The surface of ribosome assembly factor Mrt4 that this binder covers is a patchwork of helices, strands and loops, with nonpolar side chains lying among many lysines and arginines. The target is a fungal protein, and the binder is a helical minibinder of 84 residues.

Target sequence: MPKSKRSTVVALTKTDRKGQDGKDKLIEDIRESADKYDYIWLFSVKDMRNTFLKDVRNDFKSTSRIFLGKNRVMAKALGTTEEEEYKPGVSKIANKLHKEVGLLFTNKPYDEVVDFFAKYSQPDYARSGTVATQTVSLPEGPVKRGVDPAPHNMEPLLRSLGMPTSLVNGIVTLPIPYTICKEGDTLTTNQAHLLKLFYYQLAEFRVDLLSCYHDGDVKILKEE

Starting binder: MSYFFELFIERAKNILLLVSIDQLSDEQFEEALEKMKKILLESKDGKEMLERLEKLMKEFGFPYYATEWFLDKMAEAYEDYLSQ

Predicted starting complex, target first:
Amino acid sequence: MPKSKRSTVVALTKTDRKGQDGKDKLIEDIRESADKYDYIWLFSVKDMRNTFLKDVRNDFKSTSRIFLGKNRVMAKALGTTEEEEYKPGVSKIANKLHKEVGLLFTNKPYDEVVDFFAKYSQPDYARSGTVATQTVSLPEGPVKRGVDPAPHNMEPLLRSLGMPTSLVNGIVTLPIPYTICKEGDTLTTNQAHLLKLFYYQLAEFRVDLLSCYHDGDVKILKEE
Amino acid sequence: MSYFFELFIERAKNILLLVSIDQLSDEQFEEALEKMKKILLESKDGKEMLERLEKLMKEFGFPYYATEWFLDKMAEAYEDYLSQ
Repeated sequence: MPKSKRSTVVALTKTDRKGQDGKDKLIEDIRESADKYDYIWLFSVKDMRNTFLKDVRNDFKSTSRIFLGKNRVMAKALGTTEEEEYKPGVSKIANKLHKEVGLLFTNKPYDEVVDFFAKYSQPDYARSGTVATQTVSLPEGPVKRGVDPAPHNMEPLLRSLGMPTSLVNGIVTLPIPYTICKEGDTLTTNQAHLLKLFYYQLAEFRVDLLSCYHDGDVKILKEE
Repeated sequence: MSYFFELFIERAKNILLLVSIDQLSDEQFEEALEKMKKILLESKDGKEMLERLEKLMKEFGFPYYATEWFLDKMAEAYEDYLSQ
């Protein structure tokens, strides 16, 4: 259902002529960058934060080019077979264009790029549908968000999310300990909401460098 | 504003930032971000939202392949939000 609505809406908002011109332009721009830059990086774009992306922009914008587009078009630009590859060996990275990825073209040394992205790990709130990395429980008694008491007007929300809270003398109170999630759970939307409300950052935000092409060779940094 | 709509707004910010990394200055990004937030708050449905977002991307000079990518990710994010 969501797929058919999304596909229909996207199809209604673009023309075939513009779509083909867009594909040709992406291919042209990628090939121009392949001529200009020695390194081609495949990276994952999943769960990026705007603070980190601003730092990437500041450090890379004058020395690099980033492409985000349909994987099949970007793969066609690089060539997916030895006969079609735009540069020797580049088909090896073209064939790894899957899922939520982008291309970074740069002349920055390999180790400089690796070191930059390795510094970037931040705690983040886990999203629903992901696996809980730890068990989180709240103690019985007055409910706290960090060091502060939960505001009394939050009690209906907490109850709607599944917590057996009540107001005791105007204080949001648990009659028994409550487990928001257990390690290994696939988080529900309610569980993810509760974790955020109580400031439990069970995820880690980072950019994943997956592969790097240089001089005919492709190094694998992280497997799919 | 609901919790899930706030999550959608945060996801939209990240999609805009990612598509604009090597395209917009910091000043242009902040302007585009504020205009995008207004579109997201005001639009009645996904069709209106995507039409207005397409115009926004053209206003800031994005090539069509970047606009197409952005709209596809925004449509996906919006559908995920509606499924909550």

The binder's first helix lies against the target's Met48, Leu53, Arg57 and Ile66, while its fourth helix reaches target residues including Lys25, Leu26 and Asp29. Each trial makes an edit to the running best and is compared with it. All structures and binding outcomes here are computed, not measured.

Does Lys73His send predicted binding up or down, or leave it flat? Flat. In the fourth helix, the binder's Lys73 forms a salt bridge with the target's Glu100. Histidine makes a hydrogen bond to the same partner, which may be a fair exchange. The starting design remains the running best.

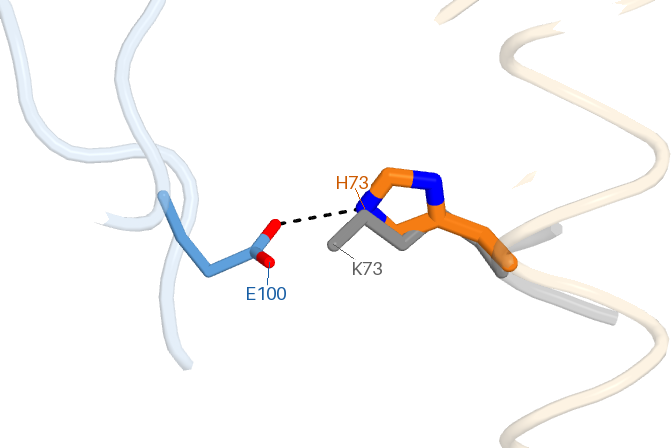
Lys73His beside the target's Glu100, with the old side chain in gray, the new one in orange and target residues in blue. In every panel, a dashed line is a polar contact in that particular model; some don't hold up in repeat predictions, and the text doesn't count them.

Does Arg52Lys tend to improve or spoil modelled binding? It seems to do neither. This third-helix position has no steady contact with the target as either residue, and the edit preserves its positive charge. Arg52 stays.

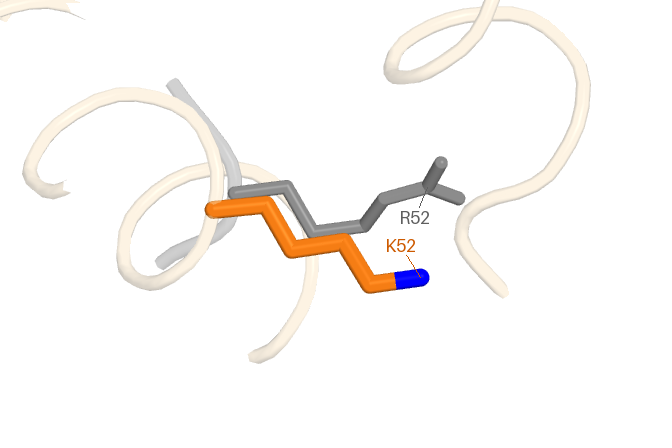
Arg52Lys, with no target residue near enough to draw.

What does Tyr65Ala do to predicted binding? It impairs it severely. From the fourth helix, the binder's Tyr65 rests against the target's Lys25, Leu26 and Asp29, and hydrogen bonds to Asp29 and Arg65. With alanine, the binder cannot be placed reliably on the target. Losing both the ring and its hydroxyl is the likely cause, though this edit cannot separate their roles. Tyr65 stays.

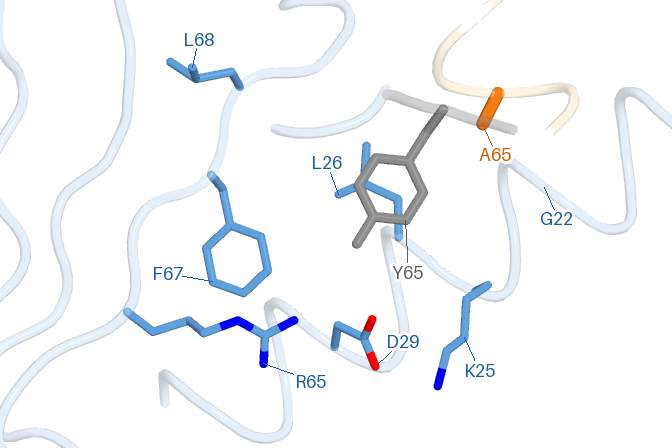
Tyr65Ala among target residues including Lys25, Leu26, Asp29 and Arg65.

Would Ser20Glu disrupt binding? Yes, it is predicted to weaken it. Ser20, in the binder's first helix, only grazes the target's Arg57, whereas glutamate lies against it and forms a salt bridge. That looks attractive, so the contacts do not explain the loss. One possibility is competition with the binder's Asp26, which already pairs with that arginine. The edit is dropped.

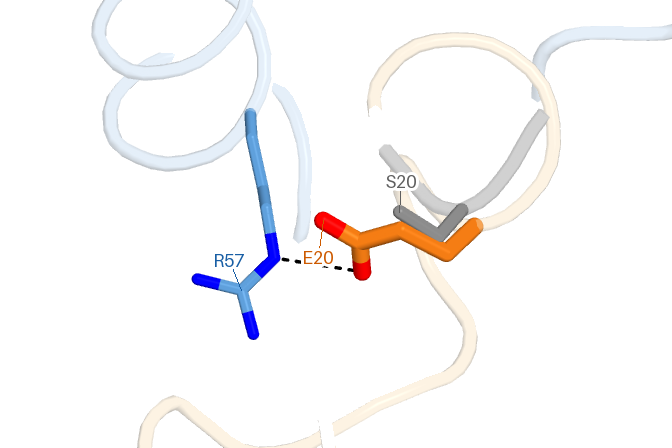
Ser20Glu next to the target's Arg57.

Does Lys58Glu reduce predicted binding? No, it increases it. Lys58, in the binder's third helix, holds a positive charge close to the target's Lys18. Glutamate turns that like-charge pairing into a salt bridge, and the better charge match probably explains the gain, even as some packing elsewhere is lost. This variant becomes the running best.

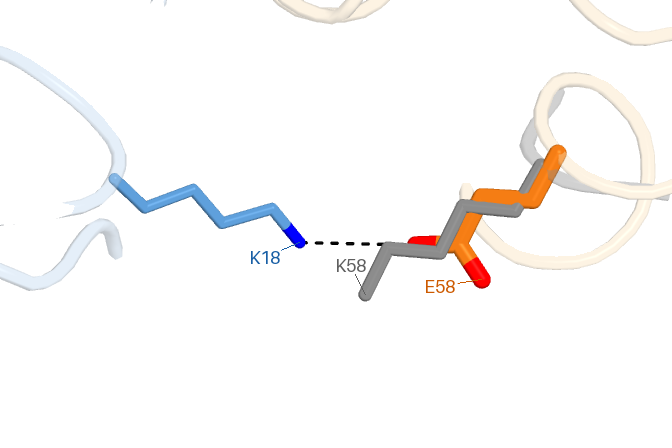
Lys58Glu next to the target's Lys18.

Up, down or flat: where does Leu71Met take computed binding? Flat. Although position 71 belongs to the binder's fourth helix, neither nonpolar side chain keeps steady contact with the target, so the swap probably has little to act on. Leu71 stays.

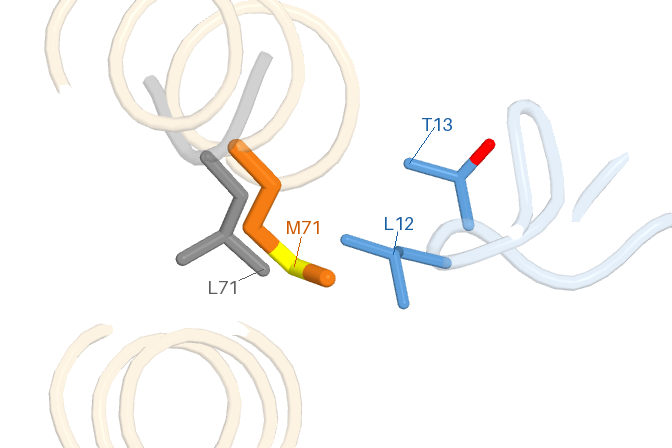
Leu71Met with the target's Leu12 and Thr13.

Is Tyr3Gly expected to improve or spoil binding? Neither, it seems. Near the start of the first helix, the binder's Tyr3 leans on the target's His193. Glycine gives up that contact, and the neighboring Phe4 loses its own with the target's Thr189. This edge of the interface appears to contribute little. The edit is not kept.

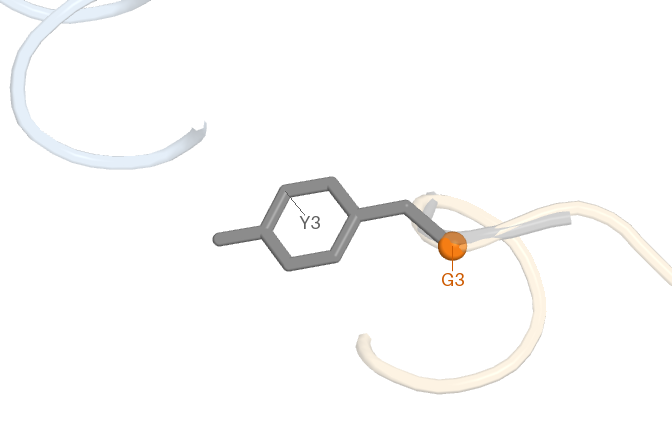
Tyr3Gly, with the old binder laid onto the new pose and no target residue near enough to draw.

What does Leu18Met do to modelled binding? It leaves it about unchanged. In the first helix, the binder's Leu18 nestles among the target's Val45, Met48, Leu53 and Leu68. Methionine retains only the contact with Leu53, yet at no clear cost, perhaps because it is still nonpolar and similar in size. Leu18 stays.

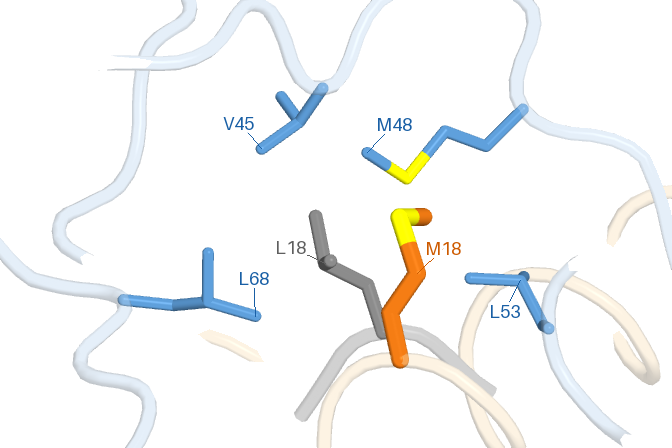
Leu18Met among the target's Val45, Met48, Leu53 and Leu68.

Would Glu68Gln disrupt binding? No, predicted binding looks undisturbed. The binder's Glu68, in the fourth helix, forms a salt bridge with the target's Lys70, while neutral glutamine merely brushes that lysine and the target's Thr13. Surface salt bridges often add little because water competes for both charges, which may apply here. Glu68 stays.

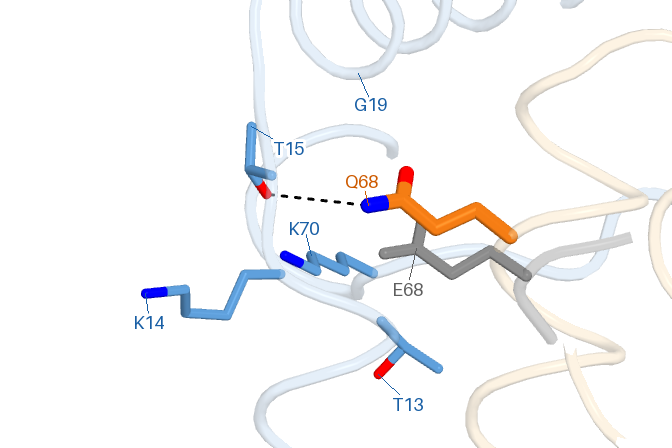
Glu68Gln with target residues including Thr13 and Lys70.

Does Tyr3Phe reduce binding? No, computed binding holds. Without the hydroxyl, the binder's residue 3 no longer sits steadily against the target's His193, and Phe4 again lets go of the target's Thr189. As with glycine, these contacts seem dispensable. The running best is unchanged.

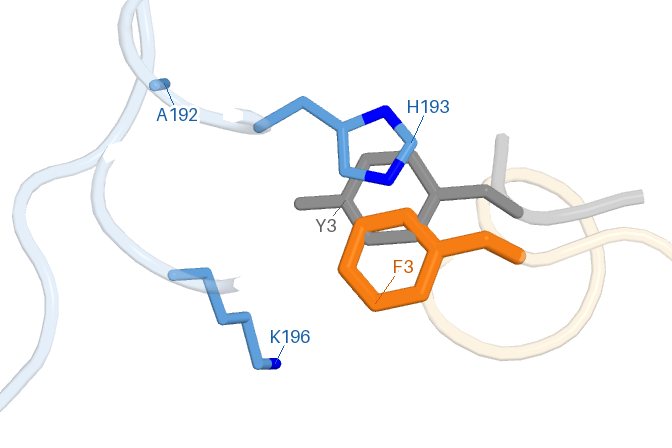
Tyr3Phe with the target's Ala192, His193 and Lys196.

Is predicted binding up, down or flat with Asp22Phe? Up. In the first helix, the binder's Asp22 forms a salt bridge with the target's Arg65 and a hydrogen bond to the backbone of Ile66. Phenylalanine trades these for broad contact with the target's Val56, Arg57, Phe60, Lys61, Ser64, Arg65 and Ile66.

The binder also shifts: its Ile21 gains contact with the target's Leu53, while its Ser20 and Leu24 lose backbone hydrogen bonds to the target's Arg57. Covering nonpolar surface, including the carbon stems of lysine and arginine, plausibly outweighs the lost polar bonds. Phe22 joins Glu58 in the running best.

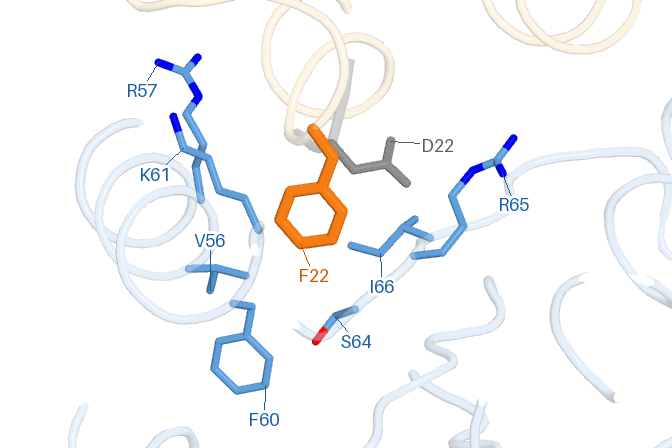
Asp22Phe among the target's Val56, Arg57, Phe60, Lys61, Ser64, Arg65 and Ile66.

Does Glu58Pro tend to improve or spoil predicted binding? It seems to do neither. Proline loses the salt bridge with the target's Lys18 and makes no steady contact in its place. This suggests that the earlier gain came more from removing lysine's repulsion than from adding an attraction, although the binder has since acquired Phe22. Glu58 stays.

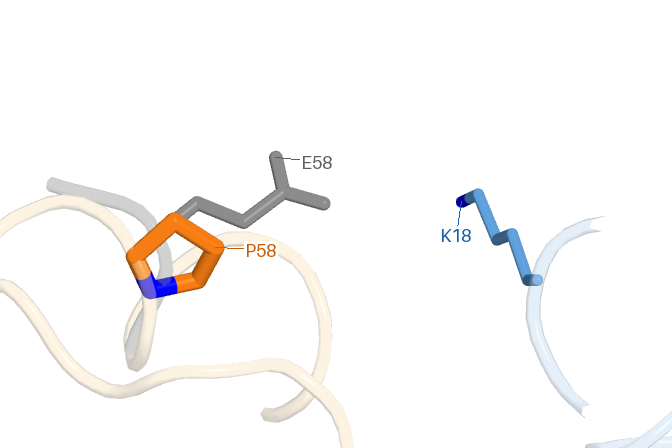
Glu58Pro next to the target's Lys18.

What does Leu17Ala do to modelled binding? It enhances it. The binder's Leu17, in the first helix, touches the target's Asn50, Leu53 and Lys54, and alanine keeps all but Lys54. Nearby, the binder's Asn14 now settles against the target's Met48 and Arg49, and the binder's Val19 reaches the target's Leu68. A smaller side chain may let the helix seat more snugly. Ala17 is carried into the running best.

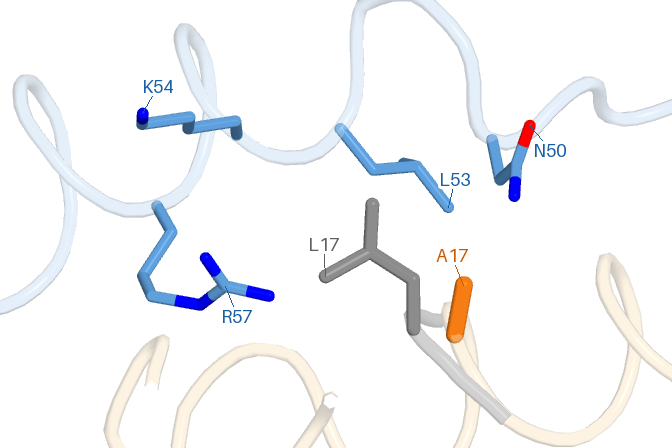
Leu17Ala with the target's Asn50, Leu53, Lys54 and Arg57.

Would Phe29Tyr disrupt binding? No, it looks undisturbed in the prediction. The binder's Phe29, in the second helix, has no steady target contact. Tyrosine just skims the target's Asn50 and Arg57, apparently too lightly to matter. Phe29 stays.

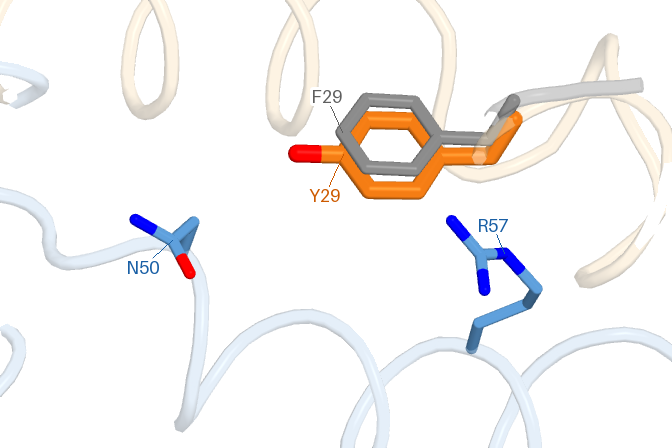
Phe29Tyr with the target's Asn50 and Arg57.

Does Leu33Ala reduce predicted binding? No, it holds. Neither side chain at this second-helix position engages the target steadily, and small contact changes elsewhere bring no clear net effect. The edit is not kept.

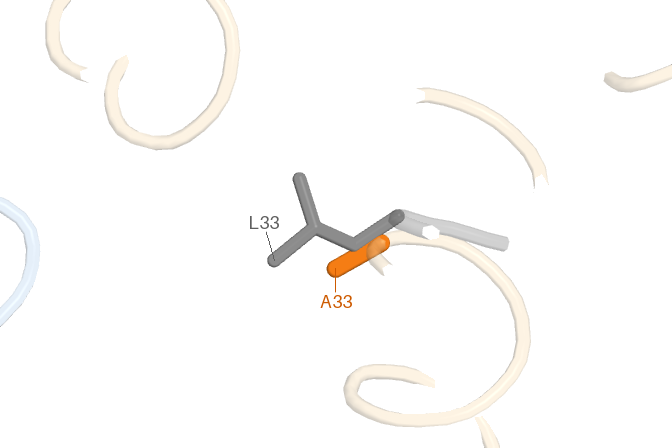
Leu33Ala, with no target residue near enough to draw.

The best design overall carries Leu17Ala, Asp22Phe and Lys58Glu. It is predicted to bind far better than the start, and its interface is modelled with confidence.

Final binder: MSYFFELFIERAKNILALVSIFQLSDEQFEEALEKMKKILLESKDGKEMLERLEKLMEEFGFPYYATEWFLDKMAEAYEDYLSQ

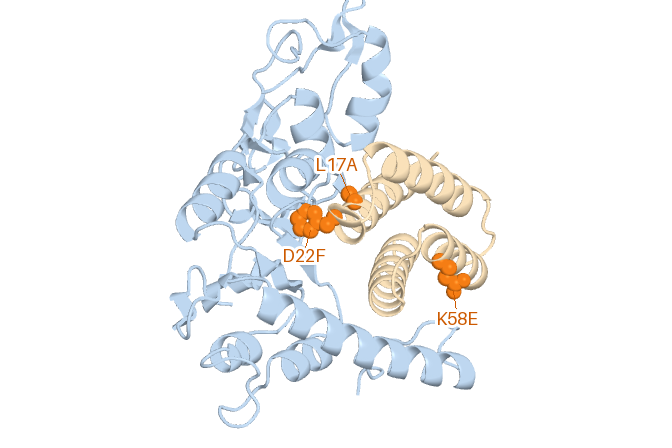
The whole final complex, with the target in pale blue, the binder in pale orange and side chains that differ from the start as orange spheres.

So what does Mrt4 want from a binder? The predictions favor aromatic side chains at binder positions 22 and 65: phenylalanine against the target patch around Phe60 and Ile66, and tyrosine where it can both lie on the target's Lys25 and Leu26 and hydrogen bond to Asp29 and Arg65. Along the binder's first helix, they favor small alanine over leucine at 17, alongside nonpolar Leu18 and Ile21. Methionine is tolerated at 18, while the case for Ile21 rests on contacts alone. At binder position 58, facing the target's Lys18, they favor removing the positive charge, with glutamate and proline faring alike.

The things to avoid are trimming the binder's Tyr65 to alanine, leaving lysine at 58 and placing glutamate at 20. Binder positions 3, 29, 33, 52, 68, 71 and 73 are indifferent to the edits tried. Despite this surface's many charges, the predictions favor a close fit and relief of repulsion more consistently than they favor salt bridges.